# An antibody Fv against a bacterial heavy metal transport/detoxification protein

The binder covered a surface of a bacterial heavy metal transport/detoxification protein where the C-terminal strand ran beside a helix, with neighbouring strands completing the patch. All structures and binding effects described here were computed predictions, and nothing was measured in an experiment.

Target sequence: MARYLLKVPDISCNHCKMRIQKALEEIGEKDFEVKVAEKEVIIDTENIEKVVKKLEEIDYPVEQAIIQ

Starting design: VH: QVQLQESGPGLVKPSETLSLTCTVSGGLDSTYQWSWVRQPPGKGLEWIGYILFGVVTNYNPSLKSRLTISVDMSKSQFSLTLSSATAADTAVYYCARFNQINEEQGYDYWGQGTLVTVSS VL: DIVMTQSPLSLPVTPGEPASISCRSSQSVLHSSGYNFLAWYLQKPGQSPQLLIYLASNRASGVPDRFSGSGSGTDFTLKISRVEAEDVGVYYCMQSLDLPYTFGQGTRLEIK

In silico complex, binder last:
């Protein structure tokens, strides 16, 4: 379990946020926050590879990540 | 202790593909940005790109259309290919580990560097 | 791209004297965490670069305390309180706030 700050530049609105939230819930993630203004996803996960792949699948590719 | 070592051909013909491999001893932990940086002879450093989590790639826009960075976790290796090489790609190529863990931000381990010359 | 500009580009120094290198970024490198994503590297003759300073002011492991970094936002300074012969080489600043990561053009420190 680690905490990640993911930069997702294609986040632009609440619709984007809702799509991302739904996608993360579908793969079983519970502890995350989508920040529309900052274009970031904050997530605590045991499987960051699965998260990154899912975001790419829905056309919200992760550009950069900071591990906290 | 982590050690990085570049390997690959030192001479590449124009229009051919430049291909390098970095072998990592001490663990290829996917949470680091496994990166390539180059330095033309007598010039400064240029960031090429990285692979993170085994799947997230980011490339310098100046090279992006020709560039692939990949990883083989089972061999503890990551690789660089740069297609359609020109004389401008002549440089010393470094592989390096970018540490972003615990709010650190820097290249803490570098390979020794390997010169690649693009010439006929 | 964030352009990193170093000065001076050539810095001859008498051993035992202080040295100071400036790095200016075209945009702020201050992250929302409050940290500046600015690093300094030394490339000694014939060697790979080595990390000296990260987050503008933190010394990397094994770096002597005569090296110090300071600054914020767009203006940064690397200081060497007393230059030694082993400090000869090219010093680079680098920002890692935005992609592509970019280096300054380098400052060559030489013993005169």
């Amino acid at each position: 379990m680690a905490r990640y700050l993911l930069k997702v530049p294609d986040i632009s609105c609440n619709h984007c946020k809702m799509r991302i939230q739904k996608a993360l819930e579908e793969i079983g993630e519970k502890d995350f926050e989508v920040k529309v203004a900052e274009k970031e996803v904050i997530i605590d996960t045991e499987n960051i590879e699965k998260v990154v792949k899912k975001l790419e699948e829905i056309d919200y590719p992760v550009e950069q990540a900071i591990i906290q | 202790q982590v050690q990085l070592q570049e390997s690959g051909p030192g001479l590449v013909k124009p229009s051919e593909t430049l291909s390098l491999t970095c072998t990592v001893s001490g663990g290829l932990d996917s949470t680091y940005q496994w990166s390539w940086v180059r330095q033309p002879p007598g010039k400064g450093l240029e960031w090429i790109g990285y692979i993170l989590f085994g799947v997230v790639t980011n490339y310098n826009p100046s090279l992006k259309s020709r560039l692939t960075i990949s990883v083989d976790m089972s061999k503890s290796q990551f690789s660089l290919t740069l297609s359609s090489a020109t004389a401008a790609d002549t440089a010393v190529y470094y592989c390096a580990r970018f540490n972003q863990i615990n709010e650190e931000q820097g290249y803490d381990y570098w390979g020794q560097g390997t010169l690649v010359t693009v010439s006929s | 791209d964030i352009v990193m500009t170093q000065s001076p580009l050539s810095l001859p120094v008498t051993p035992g004297e202080p040295a100071s290198i400036s790095c200016r970024s075209s945009q702020s490198v201050l992250h929302s965490s409050g940290y500046n994503f600015l690093a300094w590297y030394l490339q000694k003759p014939g060697q790979s670069p080595q990390l000296l300073i990260y987050l503008a002011s933190n010394r990397a492991s094994g770096v002597p305390d005569r090296f110090s970094g300071s600054g914020s936002g767009t203006d940064f300074t690397l200081k060497i309180s007393r230059v030694e012969a082993e400090d000869v080489g090219v010093y680079y600043c680098m920002q890692s706030l935005d992609l592509p990561y970019t280096f300054g053009q380098g400052t060559r420190l030489e013993i005169k």

Binder residues carry H: for the heavy chain or L: for the light chain, and target residues have no prefix. Numbering runs sequentially along each chain and follows no antibody scheme. Each candidate was made from the template, the best design up to that point, and was compared with it.

## The hydrophobic patch and the strand beside it

The first candidate combined F to W at position H:53 with L to P at position L:97, and was dropped as a predicted weaker binder. In CDR-H2, H:F53 had rested on Y4, I48, V52 and A65, a hydrophobic patch between helix and sheet. In CDR-L3, the backbone of L:L97 had hydrogen-bonded to K7. The mutant could not be placed reliably on the target, so either the bulkier ring or the rigid proline might have been responsible.

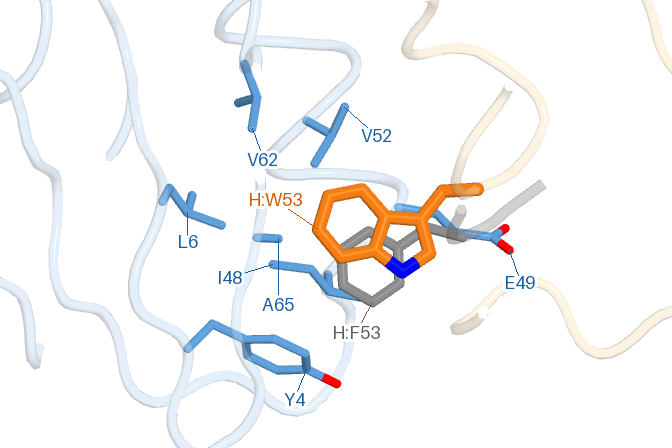
F to W at position H:53, with the old side chain gray, the new one orange, and target residues including Y4, I48, V52 and A65 blue. The close-ups each come from a single predicted structure, whose polar contacts are dashed; the description keeps to bonds found in a majority of the models.

Once Q to P at position H:100 was introduced, the Fv became a weaker binder in the prediction. This CDR-H3 glutamine had hydrogen-bonded to the backbone of A65. No dependable complex emerged, but proline has no hydrogen-bond donor and restricts the loop, which plausibly made it a poor partner for an exposed strand.

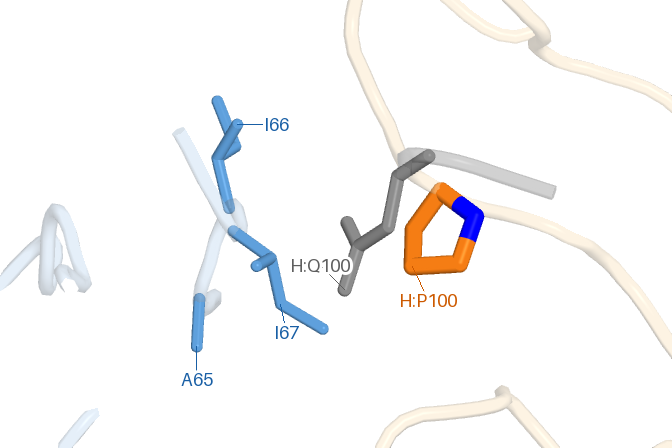
Q to P at position H:100, beside A65, I66 and I67.

F to Y at position H:53 was expected to weaken binding, and the starting design remained the template. The new binding geometry was uncertain. Tyrosine differs from phenylalanine only by a hydroxyl, which may have been costly to bury among I48, V52 and A65.

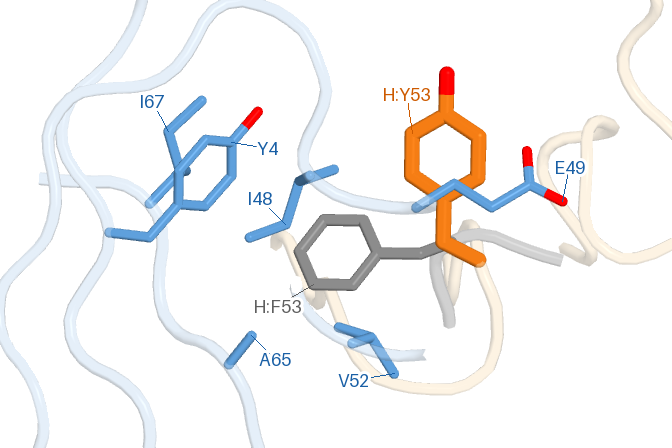
F to Y at position H:53, with Y4, I48, V52 and A65.

## The loops around I66 and I67

The candidate with H to Y at position L:31 was predicted to bind far more strongly than the template, and replaced it. Both rings at this CDR-L1 position lay against I66. Elsewhere, H:N102 gained contact with I66, while L:D98 lost its salt bridge to K7. Better enclosure of the nonpolar I66 may have helped, although the contacts hardly explained so large a gain.

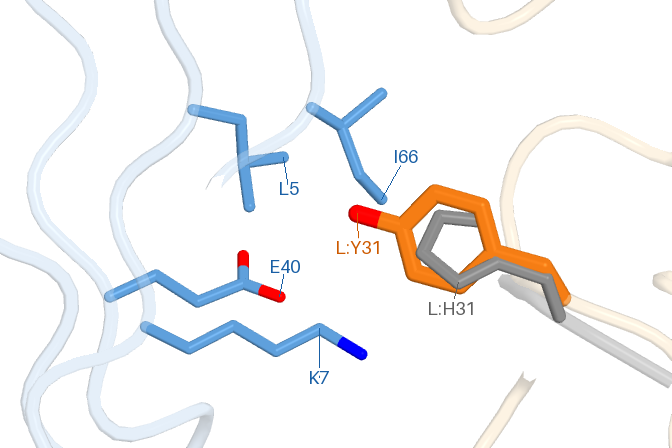
H to Y at position L:31, with L5, K7, E40 and I66.

With T to L at position H:31 and Q to P at position H:100 introduced, the computed affinity fell, and neither was kept. In CDR-H1, leucine settled against I67, which threonine had only grazed. In this template H:Q100 had leaned on A65 and I67 and made a main-chain hydrogen bond with the backbone of I67, whereas proline merely brushed the strand. Given its earlier result alone, proline was the likelier cause.

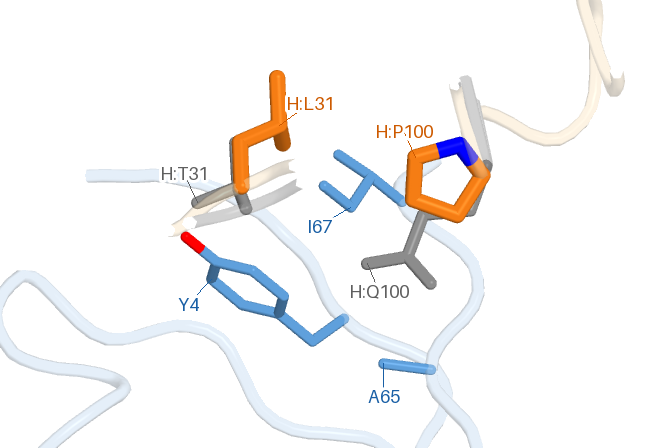
Q to P at position H:100 and T to L at position H:31, with Y4, A65 and I67.

## CDR-H2 and the rim of the helix

The candidate carrying T to K at position H:57 brought no predicted gain or loss, so the template stood. Neither side chain kept up any contact with the target, which probably explained why the added length and charge mattered so little.

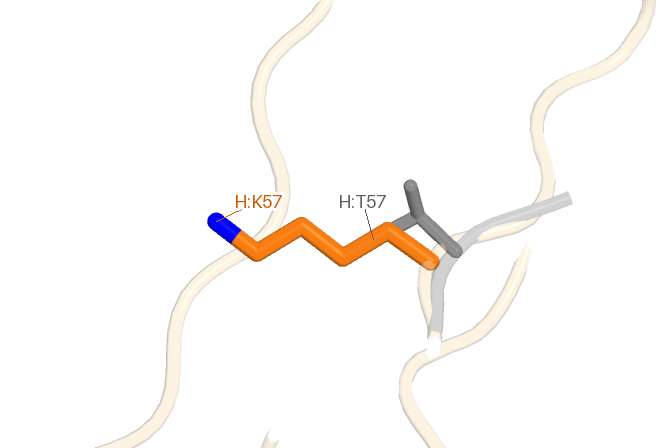
T to K at position H:57, with no target residue near enough to draw.

Once S to K at position H:30 and Y to H at position H:50 were introduced, the Fv was modelled as a tighter binder and became the template. In CDR-H1, serine's hydrogen bond to E49 on the helix gave way to a lysine that lay along E49 and formed a salt bridge with it. In CDR-H2, histidine lost the hydrogen bond that tyrosine had made to the E63 backbone.

Nearby, H:L52 gained contact with Q64 and A65, and H:V55 with E49, while H:Q100 drew away from A65 and H:I101 from I67. The charge pair was a plausible source of the gain, but this candidate could not separate the mutations.

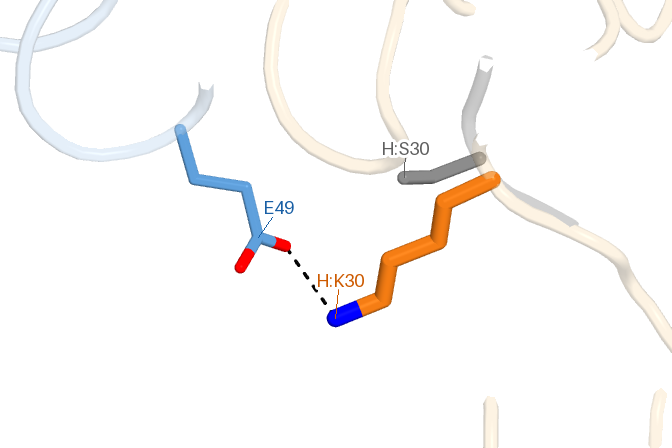
S to K at position H:30, beside E49.

## CDR-L1 on the face of the sheet

Y to H at position L:31, a reversion, was expected to leave binding as it was, and tyrosine stayed. Tyrosine had covered the target's L5 and I66. Histidine still touched L5 but exchanged I66 for a hydrogen bond to E40, and several heavy-chain contacts shifted. The polar contact may have compensated here, so tyrosine's earlier advantage apparently depended on the rest of the design.

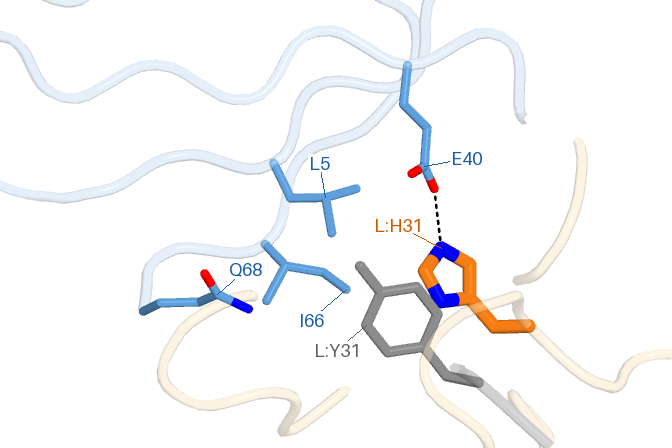
Y to H at position L:31, with L5, E40, I66 and Q68.

## From the E63 backbone to the hydrophobic patch

The candidate with N to S at position H:58 showed stronger predicted binding than the template and took its place. This CDR-H2 asparagine had pressed against E63 and hydrogen-bonded to the backbone of V62 and E63. Serine kept only the bond to E63, but H:H50 now bonded to that backbone too. The smaller side chain may have let its neighbour approach the strand.

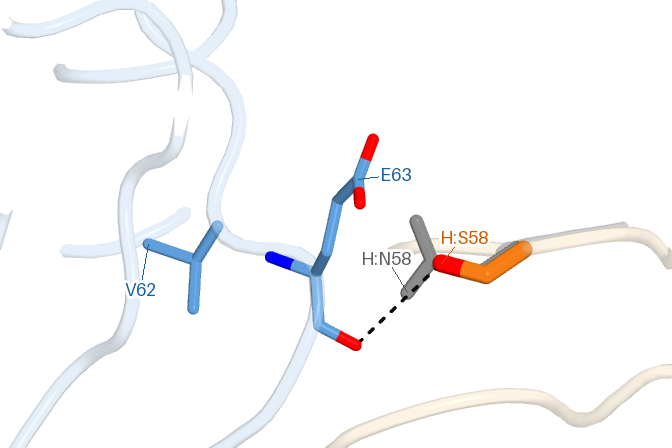
N to S at position H:58, beside V62 and E63.

With F to Y at position H:53 and F to W at position L:37 introduced, the predicted affinity fell sharply. H:F53 had occupied the hydrophobic patch, and L:F37 in CDR-L1 had rested on I66. The mutant gave no trustworthy arrangement to inspect. Tyrosine alone had already fared worse in an earlier template, but the share due to tryptophan remained unknown.

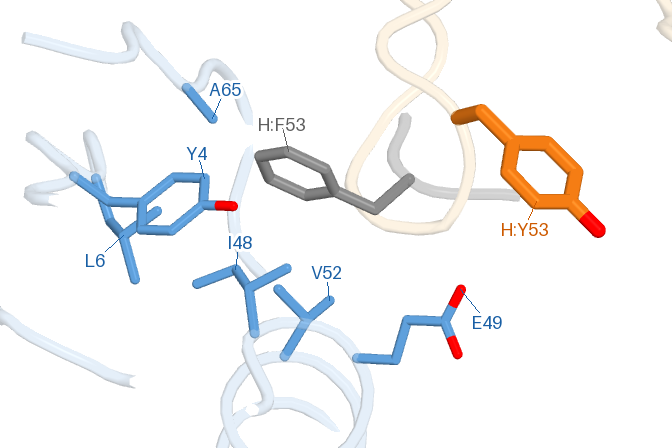
F to Y at position H:53, with Y4, L6, I48, V52 and A65.

The candidate with F to M at position H:53 was dropped, being predicted to bind far worse. Its position on the target was unresolved. Methionine is nonpolar but flexible, which suggested that the patch needed the flat, rigid shape of phenylalanine as well as its hydrophobicity.

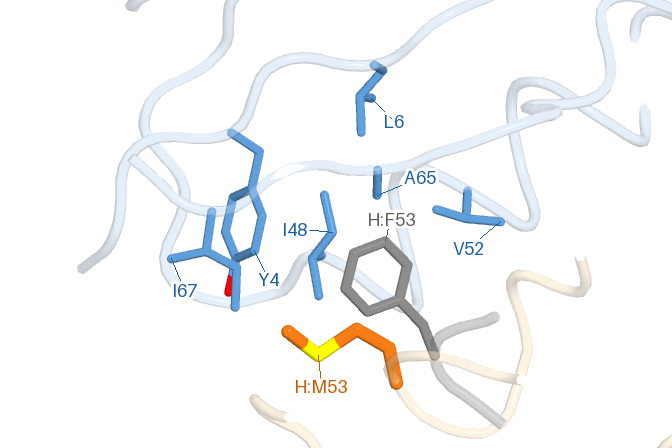
F to M at position H:53, with Y4, I48, V52, A65 and I67.

Once F to R at position H:53 was introduced, the Fv became a much weaker binder in the computation, and phenylalanine stayed. Again no reliable complex was obtained. Arginine would presumably have had to shed water and carry its charge into nonpolar surroundings.

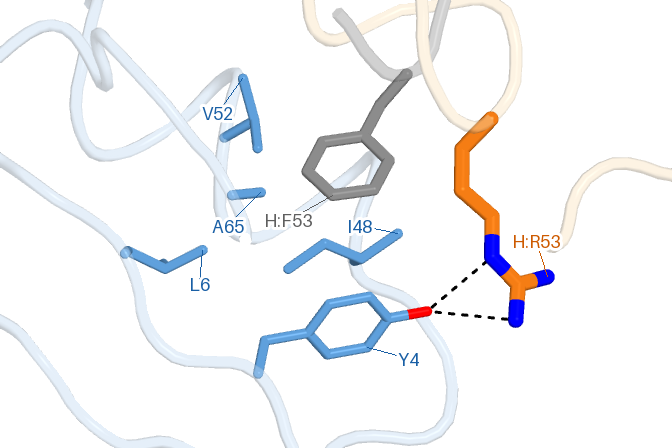
F to R at position H:53, with Y4, L6, I48, V52 and A65.

## The loops around E63 and Q64

H to Y at position H:50 was expected to improve binding, and this reversion entered the template. Both side chains hydrogen-bonded to the E63 backbone. H:V56 gained contact with E63, while H:L52 eased off V62 and Q64 and H:K30 no longer lay as closely along E49. Tyrosine's longer reach may have suited the bond better, though the contacts did not settle this. The result also hinted that H:K30 had driven the earlier paired gain.

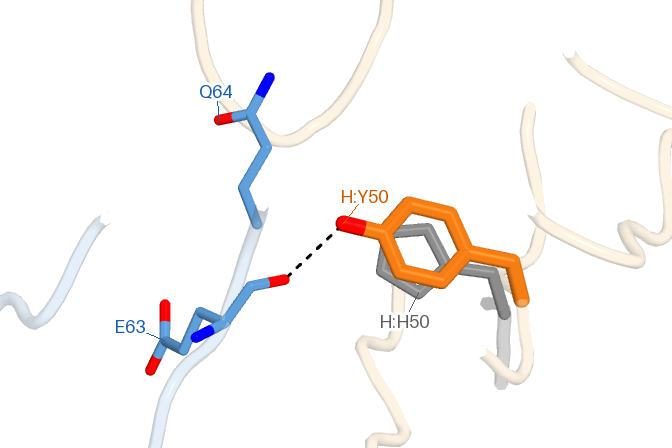
H to Y at position H:50, beside E63 and Q64.

The candidate with Y to N at position L:101 was predicted to bind more weakly than the template and was set aside. This CDR-L3 tyrosine had hydrogen-bonded to Q64, whereas asparagine made no lasting contact, and heavy-chain contacts rearranged. Asparagine can form hydrogen bonds too, but was probably too short to span the gap.

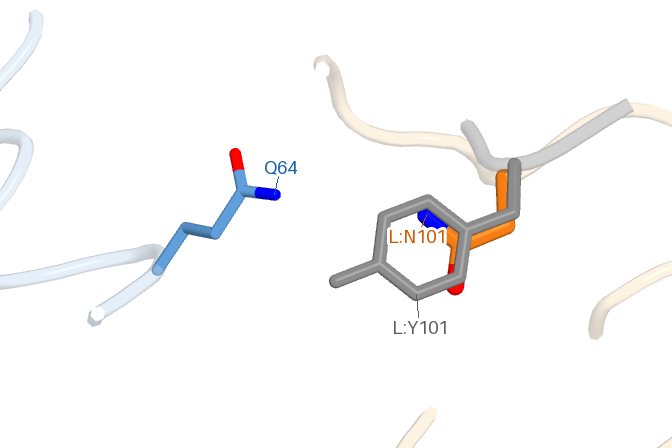
Y to N at position L:101, beside Q64.

With L to F at position L:99 introduced, the modelled affinity fell steeply. Both side chains sat against E63 and Q64, but nearby L:L97 lost its backbone hydrogen bond to Q64. The larger ring may have nudged CDR-L3 out of place, although the visible change was small for such a loss.

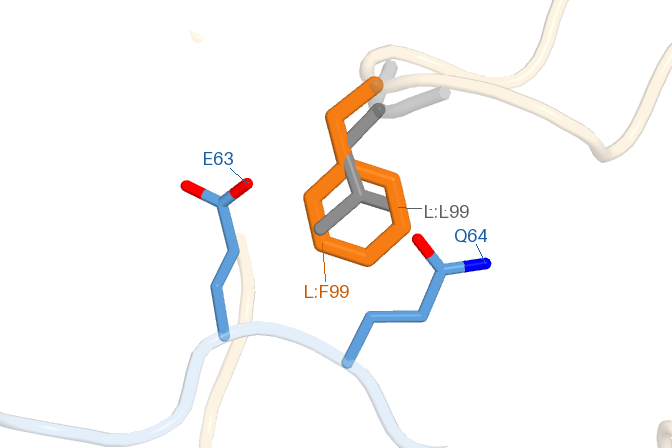
L to F at position L:99, beside E63 and Q64.

The candidate with Q to R at position H:100 was discarded, with far poorer predicted binding. Arginine preserved the main-chain bond with I67, but lay against I66 instead of A65 and I67, hydrogen-bonded to Q64 and brought its positive charge close to K7. Despite some new contacts elsewhere, H:N102 lost I66 and L:S96 lost its backbone bond to Q64. Repulsion and displaced neighbours probably outweighed the additions.

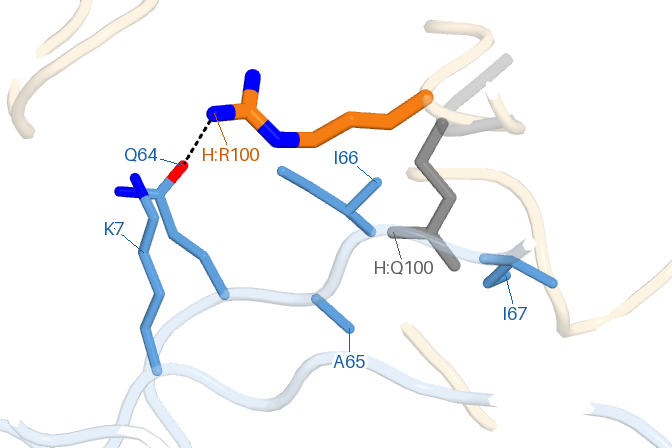
Q to R at position H:100, with K7, Q64, A65, I66 and I67.

L to F at position H:52 together with V to K at position H:56 was expected to weaken binding greatly, and neither was retained. H:L52 had only skimmed A65, while H:V56 had nestled against V52, V62 and E63. With no credible model of the complex, crowding by the ring could not be distinguished from the cost of a charge in a largely nonpolar spot.

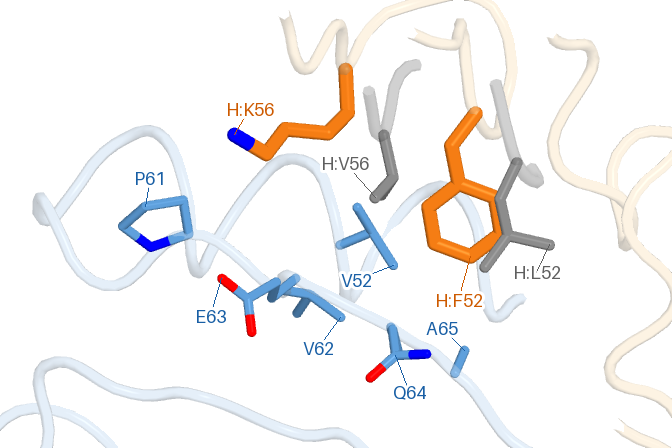
V to K at position H:56 and L to F at position H:52, with V52, V62, E63, Q64 and A65.

The candidate with S to F at position L:96 showed far weaker predicted binding than the template and was rejected. Serine had hydrogen-bonded to Q64 through its backbone, and the mutant's contacts could not be established. Phenylalanine has the same backbone groups, so its bulk may have distorted CDR-L3.

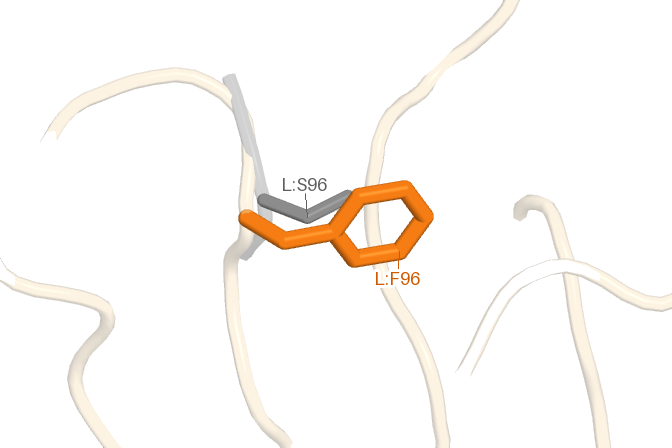
S to F at position L:96, with no target residue near enough to draw.

## The whole interface

The best design carried S to K at position H:30, N to S at position H:58 and H to Y at position L:31. It was predicted to bind far better than the starting design, and its interface was modelled with confidence.

Final design: VH: QVQLQESGPGLVKPSETLSLTCTVSGGLDKTYQWSWVRQPPGKGLEWIGYILFGVVTSYNPSLKSRLTISVDMSKSQFSLTLSSATAADTAVYYCARFNQINEEQGYDYWGQGTLVTVSS VL: DIVMTQSPLSLPVTPGEPASISCRSSQSVLYSSGYNFLAWYLQKPGQSPQLLIYLASNRASGVPDRFSGSGSGTDFTLKISRVEAEDVGVYYCMQSLDLPYTFGQGTRLEIK

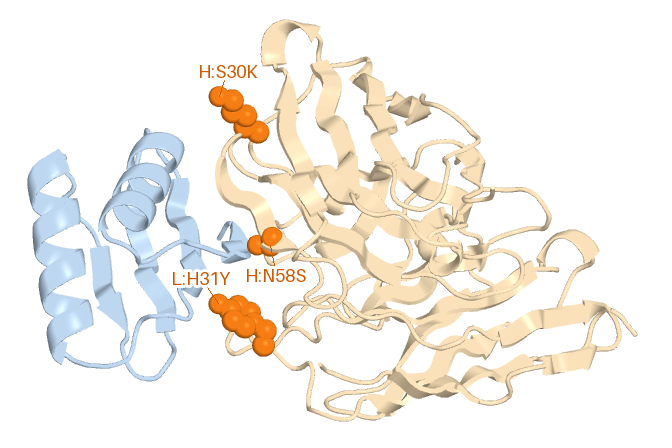
The final complex, with the target pale blue, the binder pale orange, and side chains that differ from the start as orange spheres.

## What the target wanted from a binder

The predictions most consistently favored phenylalanine at H:53, seated on Y4, I48, V52 and A65. Along the C-terminal strand they favored well-placed hydrogen bonds: tyrosine at H:50 and a small serine at H:58 for the E63 backbone, glutamine at H:100 with its main chain paired to I67, and tyrosine at L:101 reaching Q64 alongside the CDR-L3 backbone. Aromatic rings at L:31 and L:37 covered I66, though the preference for tyrosine at L:31 depended on context. A positive charge at H:30 opposite E49 appeared useful but was never tested alone.

The predictions disfavored every replacement tried for H:F53, proline or arginine at H:100, a short side chain at L:101, and extra bulk at L:96 or L:99. They also disfavored combining a ring at H:52 with a charge at H:56, where leucine and a compact valine were preferred.